Side-chain swaps in a nanobody modelled against an Endozoicomonadaceae calcium-binding protein

The target is a calcium-binding protein from Endozoicomonadaceae, with the sequence: MDIQHQPSMQNLIEDEIVVDCYDSEEVVSGWYHWLYDQMKFPFTARCIHETRGSLLRVDETVTVTDMGDMDECDAGMRVLIEWKDRTCSVPLEQLVYEGEDKNTQQAIKVWNYWMQQGYSF

The starting binder is a nanobody (VHH), numbered sequentially along its chain like the target: QVQLVESGGGLVQAGGSLRLSCGASGTTSGILAMGWYRQASGKQRELVASIFNSGRTHYADSVKGRFTISRDNAKNTVYLQMNSLKPEDTAVYYCKALRFYGGKVYDYWGQGTQVTVSS

Structure prediction before any mutation:
Amino acid sequence: MDIQHQPSMQNLIEDEIVVDCYDSEEVVSGWYHWLYDQMKFPFTARCIHETRGSLLRVDETVTVTDMGDMDECDAGMRVLIEWKDRTCSVPLEQLVYEGEDKNTQQAIKVWNYWMQQGYSF
Amino acid sequence: QVQLVESGGGLVQAGGSLRLSCGASGTTSGILAMGWYRQASGKQRELVASIFNSGRTHYADSVKGRFTISRDNAKNTVYLQMNSLKPEDTAVYYCKALRFYGGKVYDYWGQGTQVTVSS
């Protein structure tokens, strides 16, 4: 599926999320803090794909409780989940949010837009 | 593997102008921003100017109003127009690119070009 440029999301990323970020560590920090401010924890999410380093399987539902540690986010944002009475770190991109909080909806949508922009160019 | 090549440096009298160019080649998809840093002898490398893919720019306070960064959107090339040059602008100028690939941001550097401003 081709990912099309979406100017409103691109402007949001460049004007708010990574504004004044001039190296790779500043970009990671920009995303981390923006996502943390936008998402309303806790929220319910569902796994949409499997990956190494995560025990989640497709269609499992989890409660997302917090951001992961920032030093673990350099190759993608991670979040903390409550799963079977344990806390685990998983990639945010592994999850879909189907709830009603609009800021959380937008945050995850913008994050996934960003992740897809880096794959084919 | 992004390769950055700077050009346009040289010797100029105070008050003069120079235009630096930086061309990016190789795997240039995903470049988010390009910019210029400089390093004077015995000093740490410092940001001079940066331009994002959107055209949004940033300048160090010491160069605002004198330097202009611009980009050729079709070519992944950036330029630094340097006007009203001062001896304290003497430095090696380095091009830098930020590239997003595979969910990670990478920093790439050019080899540098010398700018010398004489009194």
């Amino acid at each position: 599926m081709d990912i099309q440029h979406q100017p409103s999301m691109q402007n949001l990323i460049e004007d708010e999320i990574v504004v004044d970020c001039y190296d790779s560590e500043e970009v990671v920090s920009g995303w981390y803090h923006w996502l943390y401010d936008q998402m309303k924890f806790p929220f319910t999410a569902r796994c949409i794909h499997e990956t190494r380093g995560s025990l989640l399987r497709v269609d499992e539902t989890v409660t997302v409780t917090d951001m992961g540690d920032m030093d673990e986010c350099d190759a993608g944002m991670r979040v903390l989940i409550e799963w079977k009475d344990r806390t685990c770190s998983v990639p945010l991109e592994q999850l879909v949010y189907e709830g009603e909080d609009k800021n959380t909806q937008q945050a995850i949508k913008v994050w996934n837009y960003w992740m897809q922009q880096g794959y084919s160019f | 593997q992004v390769q950055l090549v700077e050009s346009g440096g040289g010797l100029v009298q105070a008050g003069g102008s120079l235009r630096l160019s930086c061309g990016a080649s190789g795997t240039t998809s995903g470049i988010l921003a390009m910019g210029w840093y400089r390093q004077a002898s015995g000093k740490q490398r410092e940001l001079v100017a940066s331009i994002f893919n959107s055209g949004r720019t940033h300048y160090a306070d010491s160069v605002k109003g004198r330097f202009t960064i611009s980009r050729d959107n079709a070519k992944n090339t950036v330029y630094l127009q340097m006007n009203s040059l001062k001896p304290e602008d003497t430095a090696v100028y380095y091009c830098k690119a930020l590239r997003f690939y595979g969910g990670k941001v990478y920093d790439y550097w050019g080899q540098g070009t010398q700018v010398t401003v004489s009194s």

All structures and binding outcomes described here are computed predictions rather than measurements.

The first mutant combines F100L, Y101Q and D107L in the binder's CDR3. F100 rests against the target's W114, M115 and Q117, Y101 grazes its Y119, and D107 lies against its D23 and S24, hydrogen-bonding to both the backbone and side chain of S24. These swaps are predicted to disfavor binding strongly, and the starting design remains the running best. The mutant cannot be placed reliably on the target. Leucine cannot make the hydrogen bonds of D107, a plausible cause, although the three swaps are not separated.

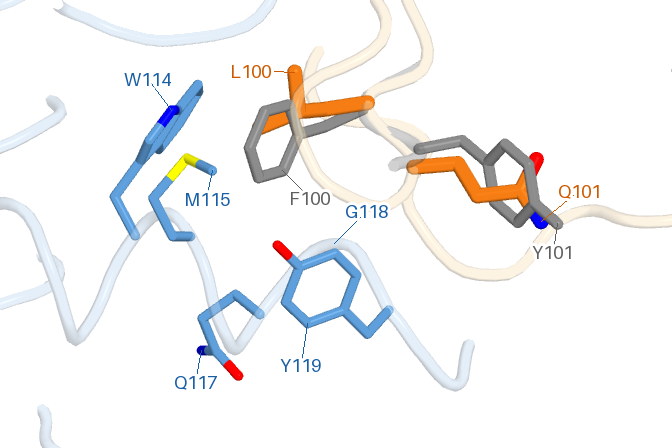
F100L and Y101Q laid onto the earlier design's pose near target W114, M115 and Y119, with old side chains gray, new ones orange and target residues blue. The close-ups each come from a single predicted structure, whose polar contacts are dashed; the text counts only contacts that most of the models share.

G103F replaces a CDR3 glycine that lightly touches the target's D74, A75, G76 and M115. According to the structural model, it greatly decreases binding, and it is dropped. No dependable pose emerges. The loop probably passes too close to the target here to accommodate a phenyl ring.

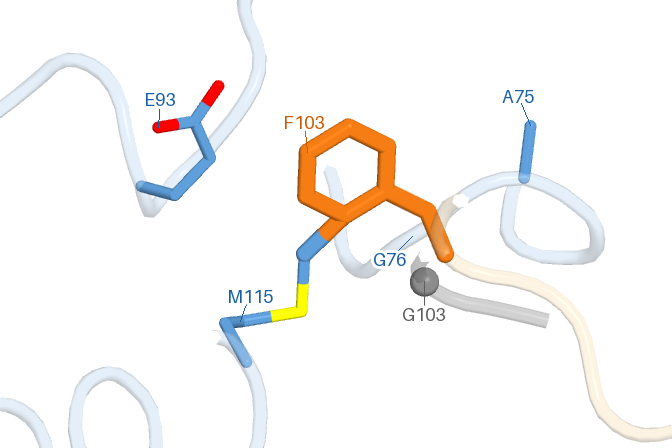
G103F with target A75, G76, E93 and M115.

The next mutant carries F100V, K104R and V105P, all in CDR3. Besides the contacts of F100 with the target's W114, M115 and Q117, these swaps involve the salt bridge from K104 to target D74 and the seating of V105 on target S24 and V27. Introducing them raises the predicted affinity, and this mutant becomes the running best.

V100 keeps only W114, R104 lies against target A75 without the salt bridge, and P105 extends its contact to target V28. The backbones of binder G102 and G103 now hydrogen-bond to target Q117 and W114, respectively, and binder L98 reaches target V27. In exchange, binder L32 loosens from W114, and binder Y37 and L98 lose their contacts with target Y22. A smaller residue at 100 and a rigid proline may help the loop settle against the target's helices, but no single swap can be credited.

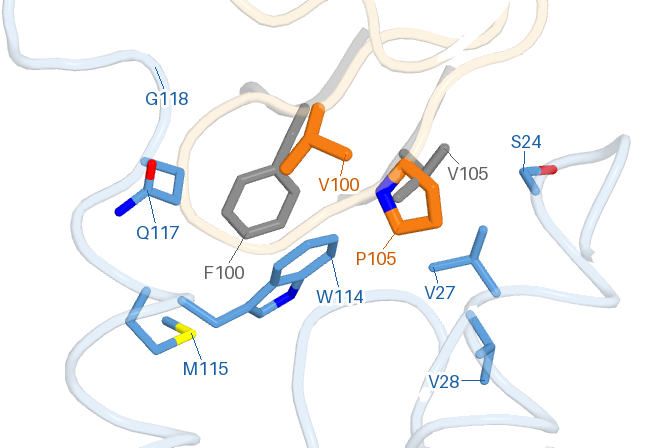
V105P and F100V with target S24, V27, V28, W114 and M115.

P105N and D107A alter the binder proline that covers target S24, V27 and V28 and the aspartate that hydrogen-bonds to S24. The pair is computed to disfavor binding heavily and is not kept. The model finds no convincing arrangement of the complex. Asparagine is a polar partner for two valines, and alanine has no side-chain hydrogen-bond acceptor, so either could be responsible.

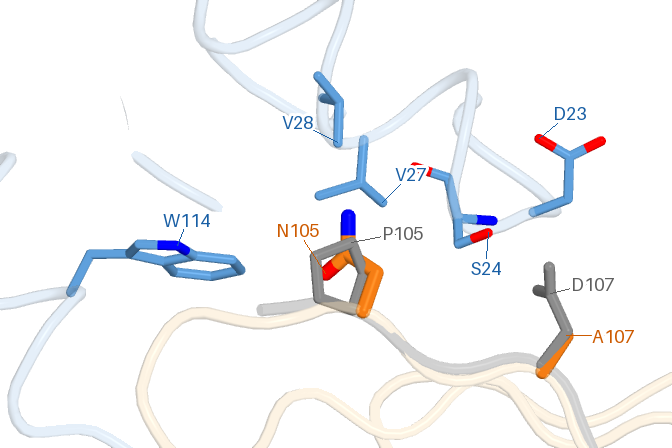
P105N and D107A laid onto the earlier design's pose beside target D23, S24, V27 and V28.

In CDR1, L32K replaces a leucine that now only brushes the target's E14 and W114. In the structural model this decreases binding, so leucine stays. K32 lies against target Q117 and hydrogen-bonds to it, but forms no salt bridge with E14. The new polar contact apparently does not compensate for placing a charge where a hydrophobic side chain sat near the tryptophan.

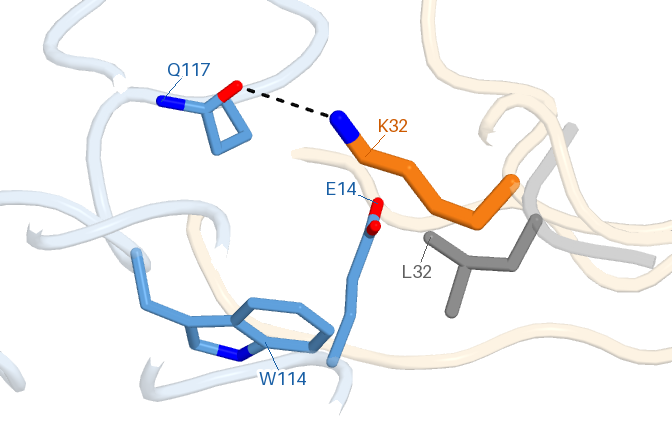
L32K with target E14, W114 and Q117.

S50H and L98F enlarge two binder residues: S50 in CDR2, which touches target Y22, and L98 in CDR3, which touches target D23, S24 and V27. Introducing both sharply lowers the predicted affinity, and the running best is unchanged. The binder's position becomes uncertain. Two new rings may crowd the target's Y22 to S24 segment, though their separate effects are unknown.

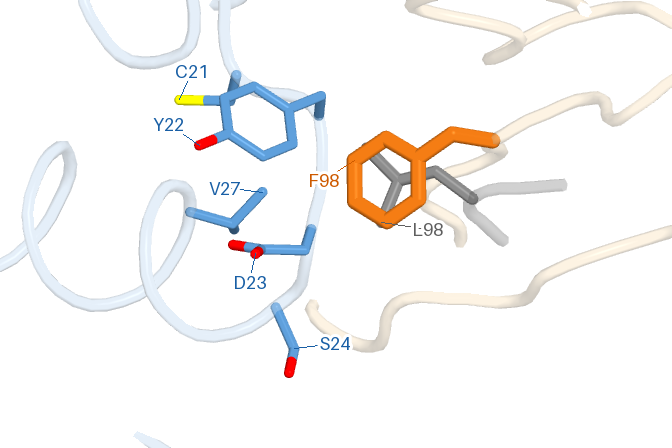
L98F with target Y22, D23, S24 and V27.

G103L changes the binder glycine whose backbone now hydrogen-bonds to target W114. This swap within the binding region is predicted to disfavor binding strongly and is discarded. As with phenylalanine, no trustworthy pose results. A bulky side chain seems unwelcome here, whether aromatic or aliphatic.

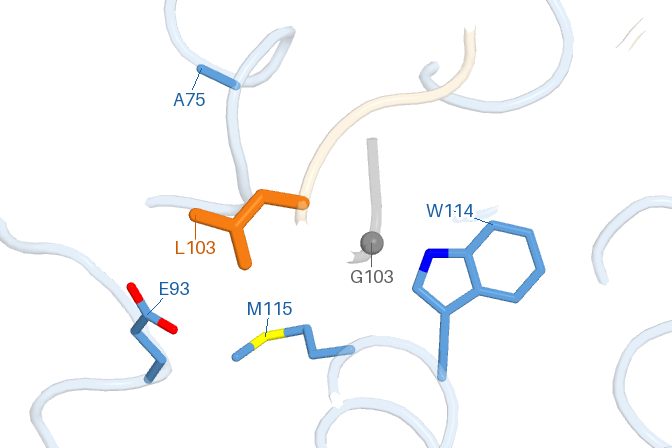
G103L with target A75, E93, W114 and M115.

Another mutant combines L32G, G102F and P105L. Binder L32 skims target E14 and W114, G102 makes a backbone-to-backbone hydrogen bond with target Q117, and P105 sits on target S24, V27 and V28. According to the model, the combination decreases binding by a large margin, and none of it is retained. The complex has no well-defined geometry. Replacing both a glycine and a proline could reshape CDR3, but the loss of the CDR1 leucine may also contribute.

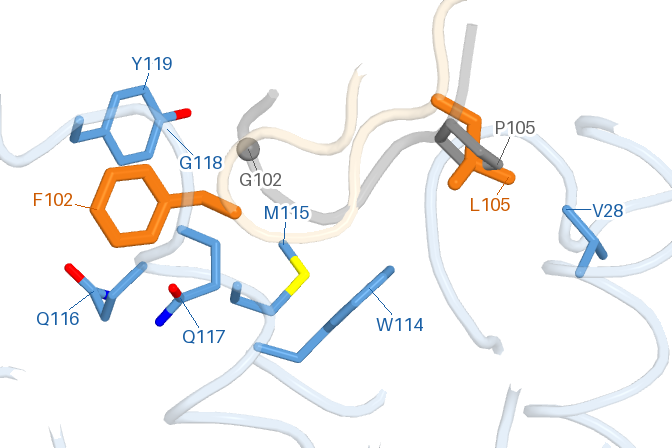
P105L and G102F laid onto the earlier design's pose near target V28, W114, M115 and Q117.

S50R puts a long, positive side chain in place of the small CDR2 serine that touches target Y22. Introducing it lowers the expected affinity, and serine is kept. R50 still contacts Y22 and gains no salt bridge, despite the acidic target residues nearby. The contacts do not explain the decline, although accommodating a large, unpaired charge may carry a cost.

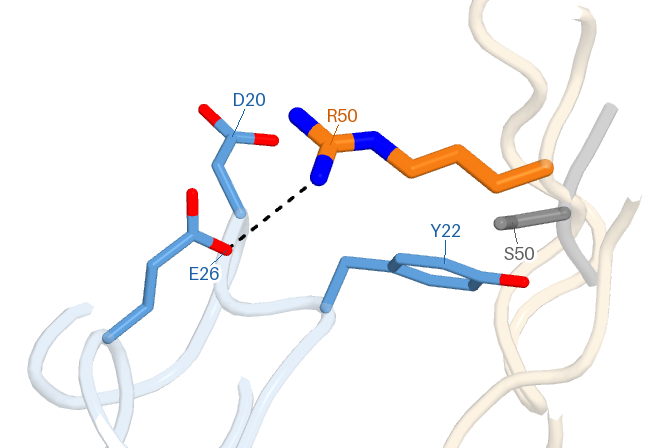
S50R with target D20, Y22 and E26.

D107T changes only the CDR3 aspartate that lies against target D23 and holds S24 by its backbone and side chain. The swap is predicted to disfavor binding severely and is not carried forward. The binder no longer docks in a reliable way. This isolates position 107 and suggests that a short, neutral hydroxyl cannot substitute for a carboxylate able to accept hydrogen bonds from both parts of S24.

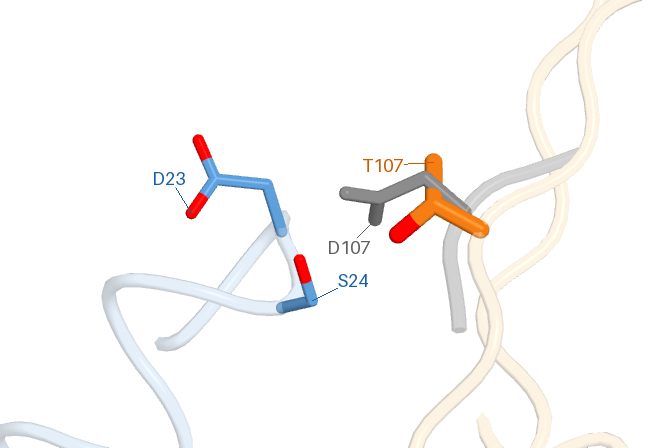
D107T laid onto the earlier design's pose beside target D23 and S24.

G103A and D107G together modify the binder residues that hydrogen-bond to target W114 and S24, respectively. According to the structural model, they greatly decrease binding, and the running best stands. No credible pose is obtained. Given the threonine result, removing the carboxylate at 107 could be sufficient to explain this.

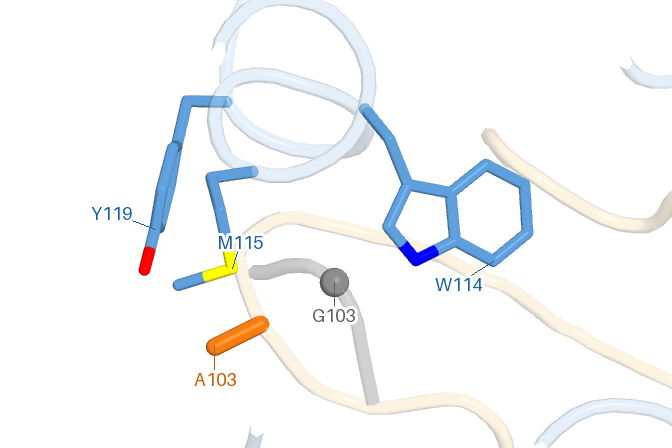
G103A laid onto the earlier design's pose near target W114, M115 and Y119.

G103A is next made alone, adding a methyl group to the glycine that bonds to target W114 through its backbone. Introducing it lowers the predicted affinity, though less drastically than the larger residues did, and glycine stays. A103 touches target W111 and M115, but the hydrogen bond to W114 is gone. Binder Y101 leaves target Y119 and G102 loses its bond to target Q117, while CDR1 gains contacts with target Y119 and F121. Even a methyl group appears to displace the loop. The milder outcome also implicates D107G in the preceding double mutant.

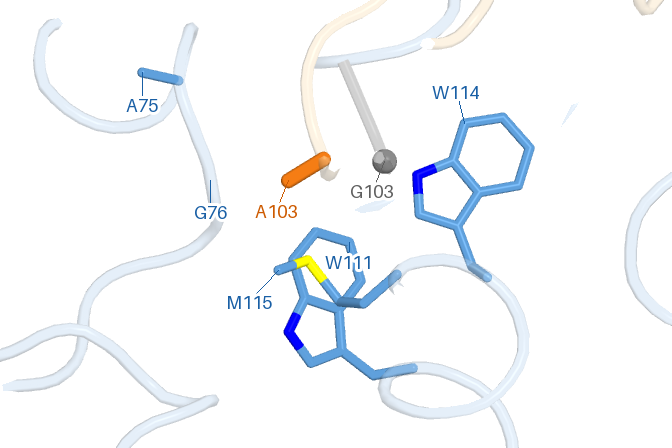
G103A with target A75, W111, W114 and M115.

S29R and L32D place charges in CDR1, where S29 touches target F121 and L32 makes marginal contact with target E14 and W114. The pair is computed to disfavor binding strongly and is set aside. The model cannot settle on a pose. An aspartate at 32 could be repelled by E14 and would be a poor partner for W114, but the arginine's share is unknown.

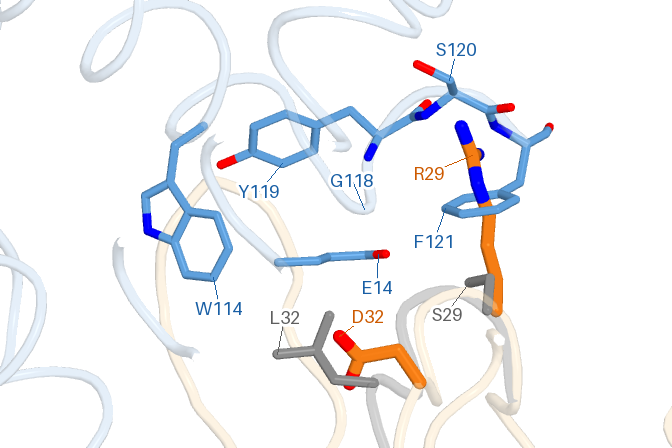
L32D and S29R laid onto the earlier design's pose near target E14, W114, Y119 and F121.

Y101D replaces a CDR3 tyrosine that leans on the target's G118 and Y119. According to the structural model, this increases binding, and the mutant becomes the running best. D101 itself has no persistent contact with the target, and binder G102 loses its bond to target Q117. In CDR1, however, G30 forms a backbone-to-backbone hydrogen bond with target Y119, L32 rests against Y119, and I31 meets target F121. Removing the ring may free the target's C-terminal tail to lie along CDR1. The same CDR1 contacts appear with G103A, so they do not guarantee a gain; the difference may be that G103 keeps its bond to W114 here.

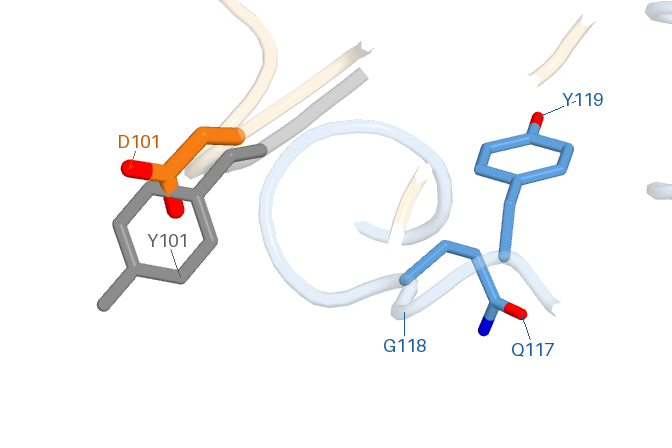
Y101D with target Q117, G118 and Y119.

In CDR2, S54N replaces a serine that, in the running best, is only just in contact with target E14. Introducing it raises the predicted affinity, and it is carried forward. N54 touches target E14 and D15, both faintly. A longer neutral amide could suit these acidic residues as a hydrogen-bond donor, but such light contacts do not by themselves explain the improvement.

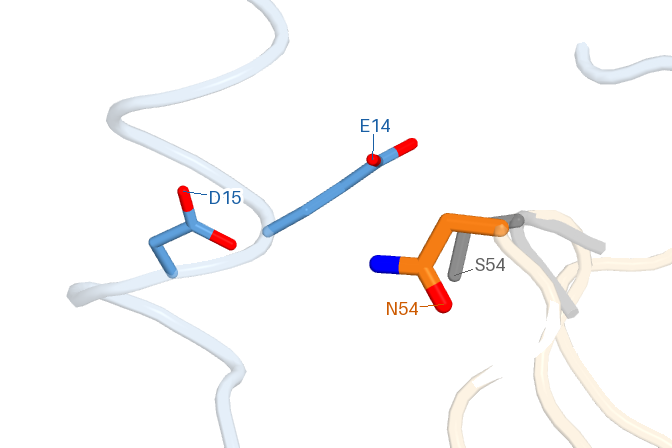
S54N with target E14 and D15.

G30E, G103R and D107I change three hydrogen-bonding binder residues: G30 pairs with the backbone of target Y119, G103 with target W114, and D107 with target S24. Together they are predicted to disfavor binding heavily, and all are dropped. No reliable complex is modelled. The result agrees with the single swaps at 103 and 107 and says little about G30E itself.

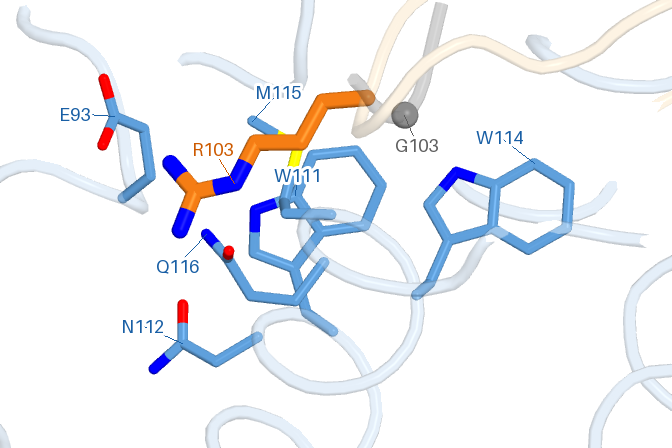
G103R laid onto the earlier design's pose near target E93, W111, W114 and M115.

N53A and L98I alter binder N53 in CDR2, which touches target F121, and L98 in CDR3, which touches target D23, S24 and V27. In the structural model the pair increases binding, giving a new running best. The backbone of A53 hydrogen-bonds to target E14, and I98 sits against target Y22 and D23. Binder Y37 regains its hydrogen bond to the backbone of Y22, and L32 closes onto target E14 and W114, while binder F52 loses target C21. The smaller residue at 53 may let CDR2 approach E14, and isoleucine may fit better beside Y22, but neither swap is tested alone.

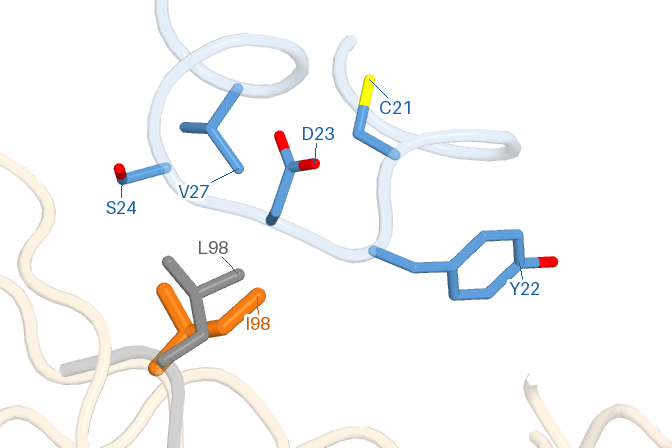
L98I with target Y22, D23, S24 and V27.

A53D and P105V change the binder alanine whose backbone bonds to target E14 and the proline that spans target S24, V27 and V28. Introducing them greatly lowers the predicted affinity, and neither is kept. D53 retains the backbone hydrogen bond but brings its negative charge close to E14. V105 no longer reaches V28, binder G103 loses its bond to target W114, and binder R104 loses contact with target D74. Charge repulsion and a less well-seated CDR3 could both contribute.

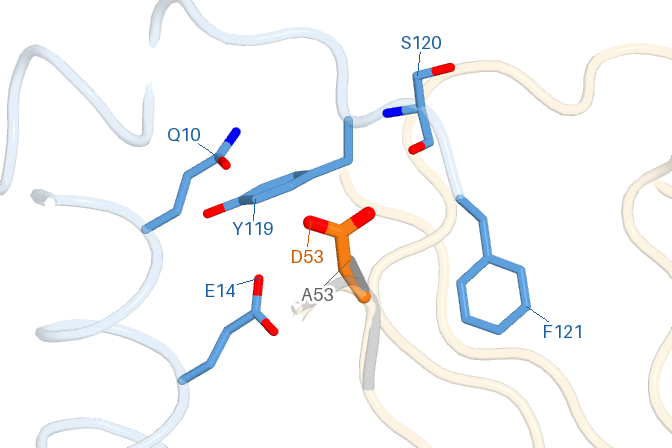
A53D with target Q10, E14, Y119 and F121.

N54E is combined with D107T. In the running best, binder N54 now lies against target Q10 and E14, hydrogen-bonds to target N11 and D15, and bonds to E14 through its backbone, while D107 still holds target S24. These swaps are predicted to disfavor binding strongly and are discarded. The pose is again unresolved. Glutamate would face two acidic residues, but D107T alone has already produced a loss of this kind, so the effect of N54E cannot be judged.

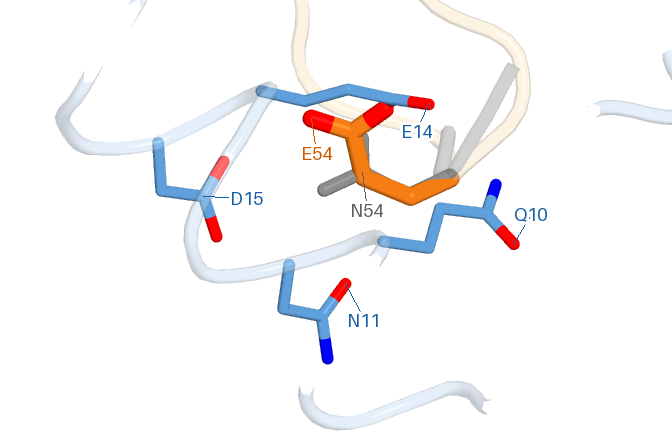
N54E laid onto the earlier design's pose beside target Q10, N11, E14 and D15.

The best design overall carries N53A, S54N, L98I, F100V, Y101D, K104R and V105P. It is predicted to bind far better than the starting design, with a confidently modelled interface, and has the sequence: QVQLVESGGGLVQAGGSLRLSCGASGTTSGILAMGWYRQASGKQRELVASIFANGRTHYADSVKGRFTISRDNAKNTVYLQMNSLKPEDTAVYYCKAIRVDGGRPYDYWGQGTQVTVSS

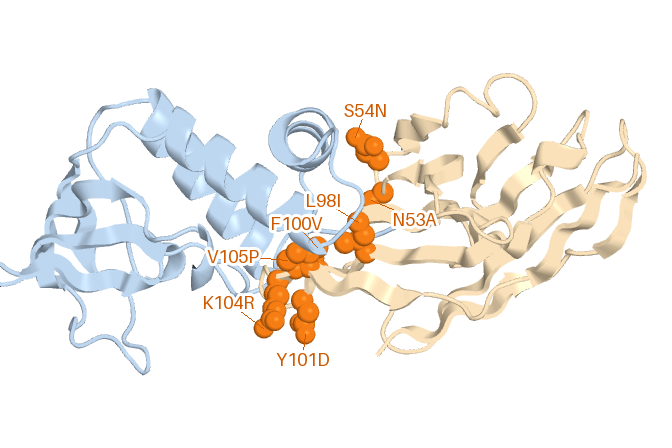
The final complex, with the target pale blue, the binder pale orange and the side chains that differ from the start as orange spheres.

The predictions favor a binder that holds the target's Y22 to S24 segment closely. Binder D107 supplies a carboxylate for S24, and every mutant lacking it fares far worse. Y37, H58 and K96 hydrogen-bond to target Y22, while L47, F52, I98 and a small S50 surround it. Elsewhere in CDR3, the models favor glycine at 103 for its backbone bond to target W114 and aspartate over tyrosine at 101. As a group, they also favor compact nonpolar residues at 100 and 105, facing target W114 and V27/V28, with R104, which forms a salt bridge to target D74 in the final model.

Against the acidic target residues E14 and D15, the favored design offers a small A53, a neutral hydrogen-bonding N54 and a positive R56. Hydrophobic L32 lies against target W114 and Y119, while binder I31, M34, R71 and V78 surround target F121. The predictions argue against replacing D107, adding any of the tested side chains at 103, or placing lysine at 32 or arginine at 50. With less certainty, because those swaps are made only in combination, they also argue against negative charge near target E14 and aromatic bulk at binder position 98.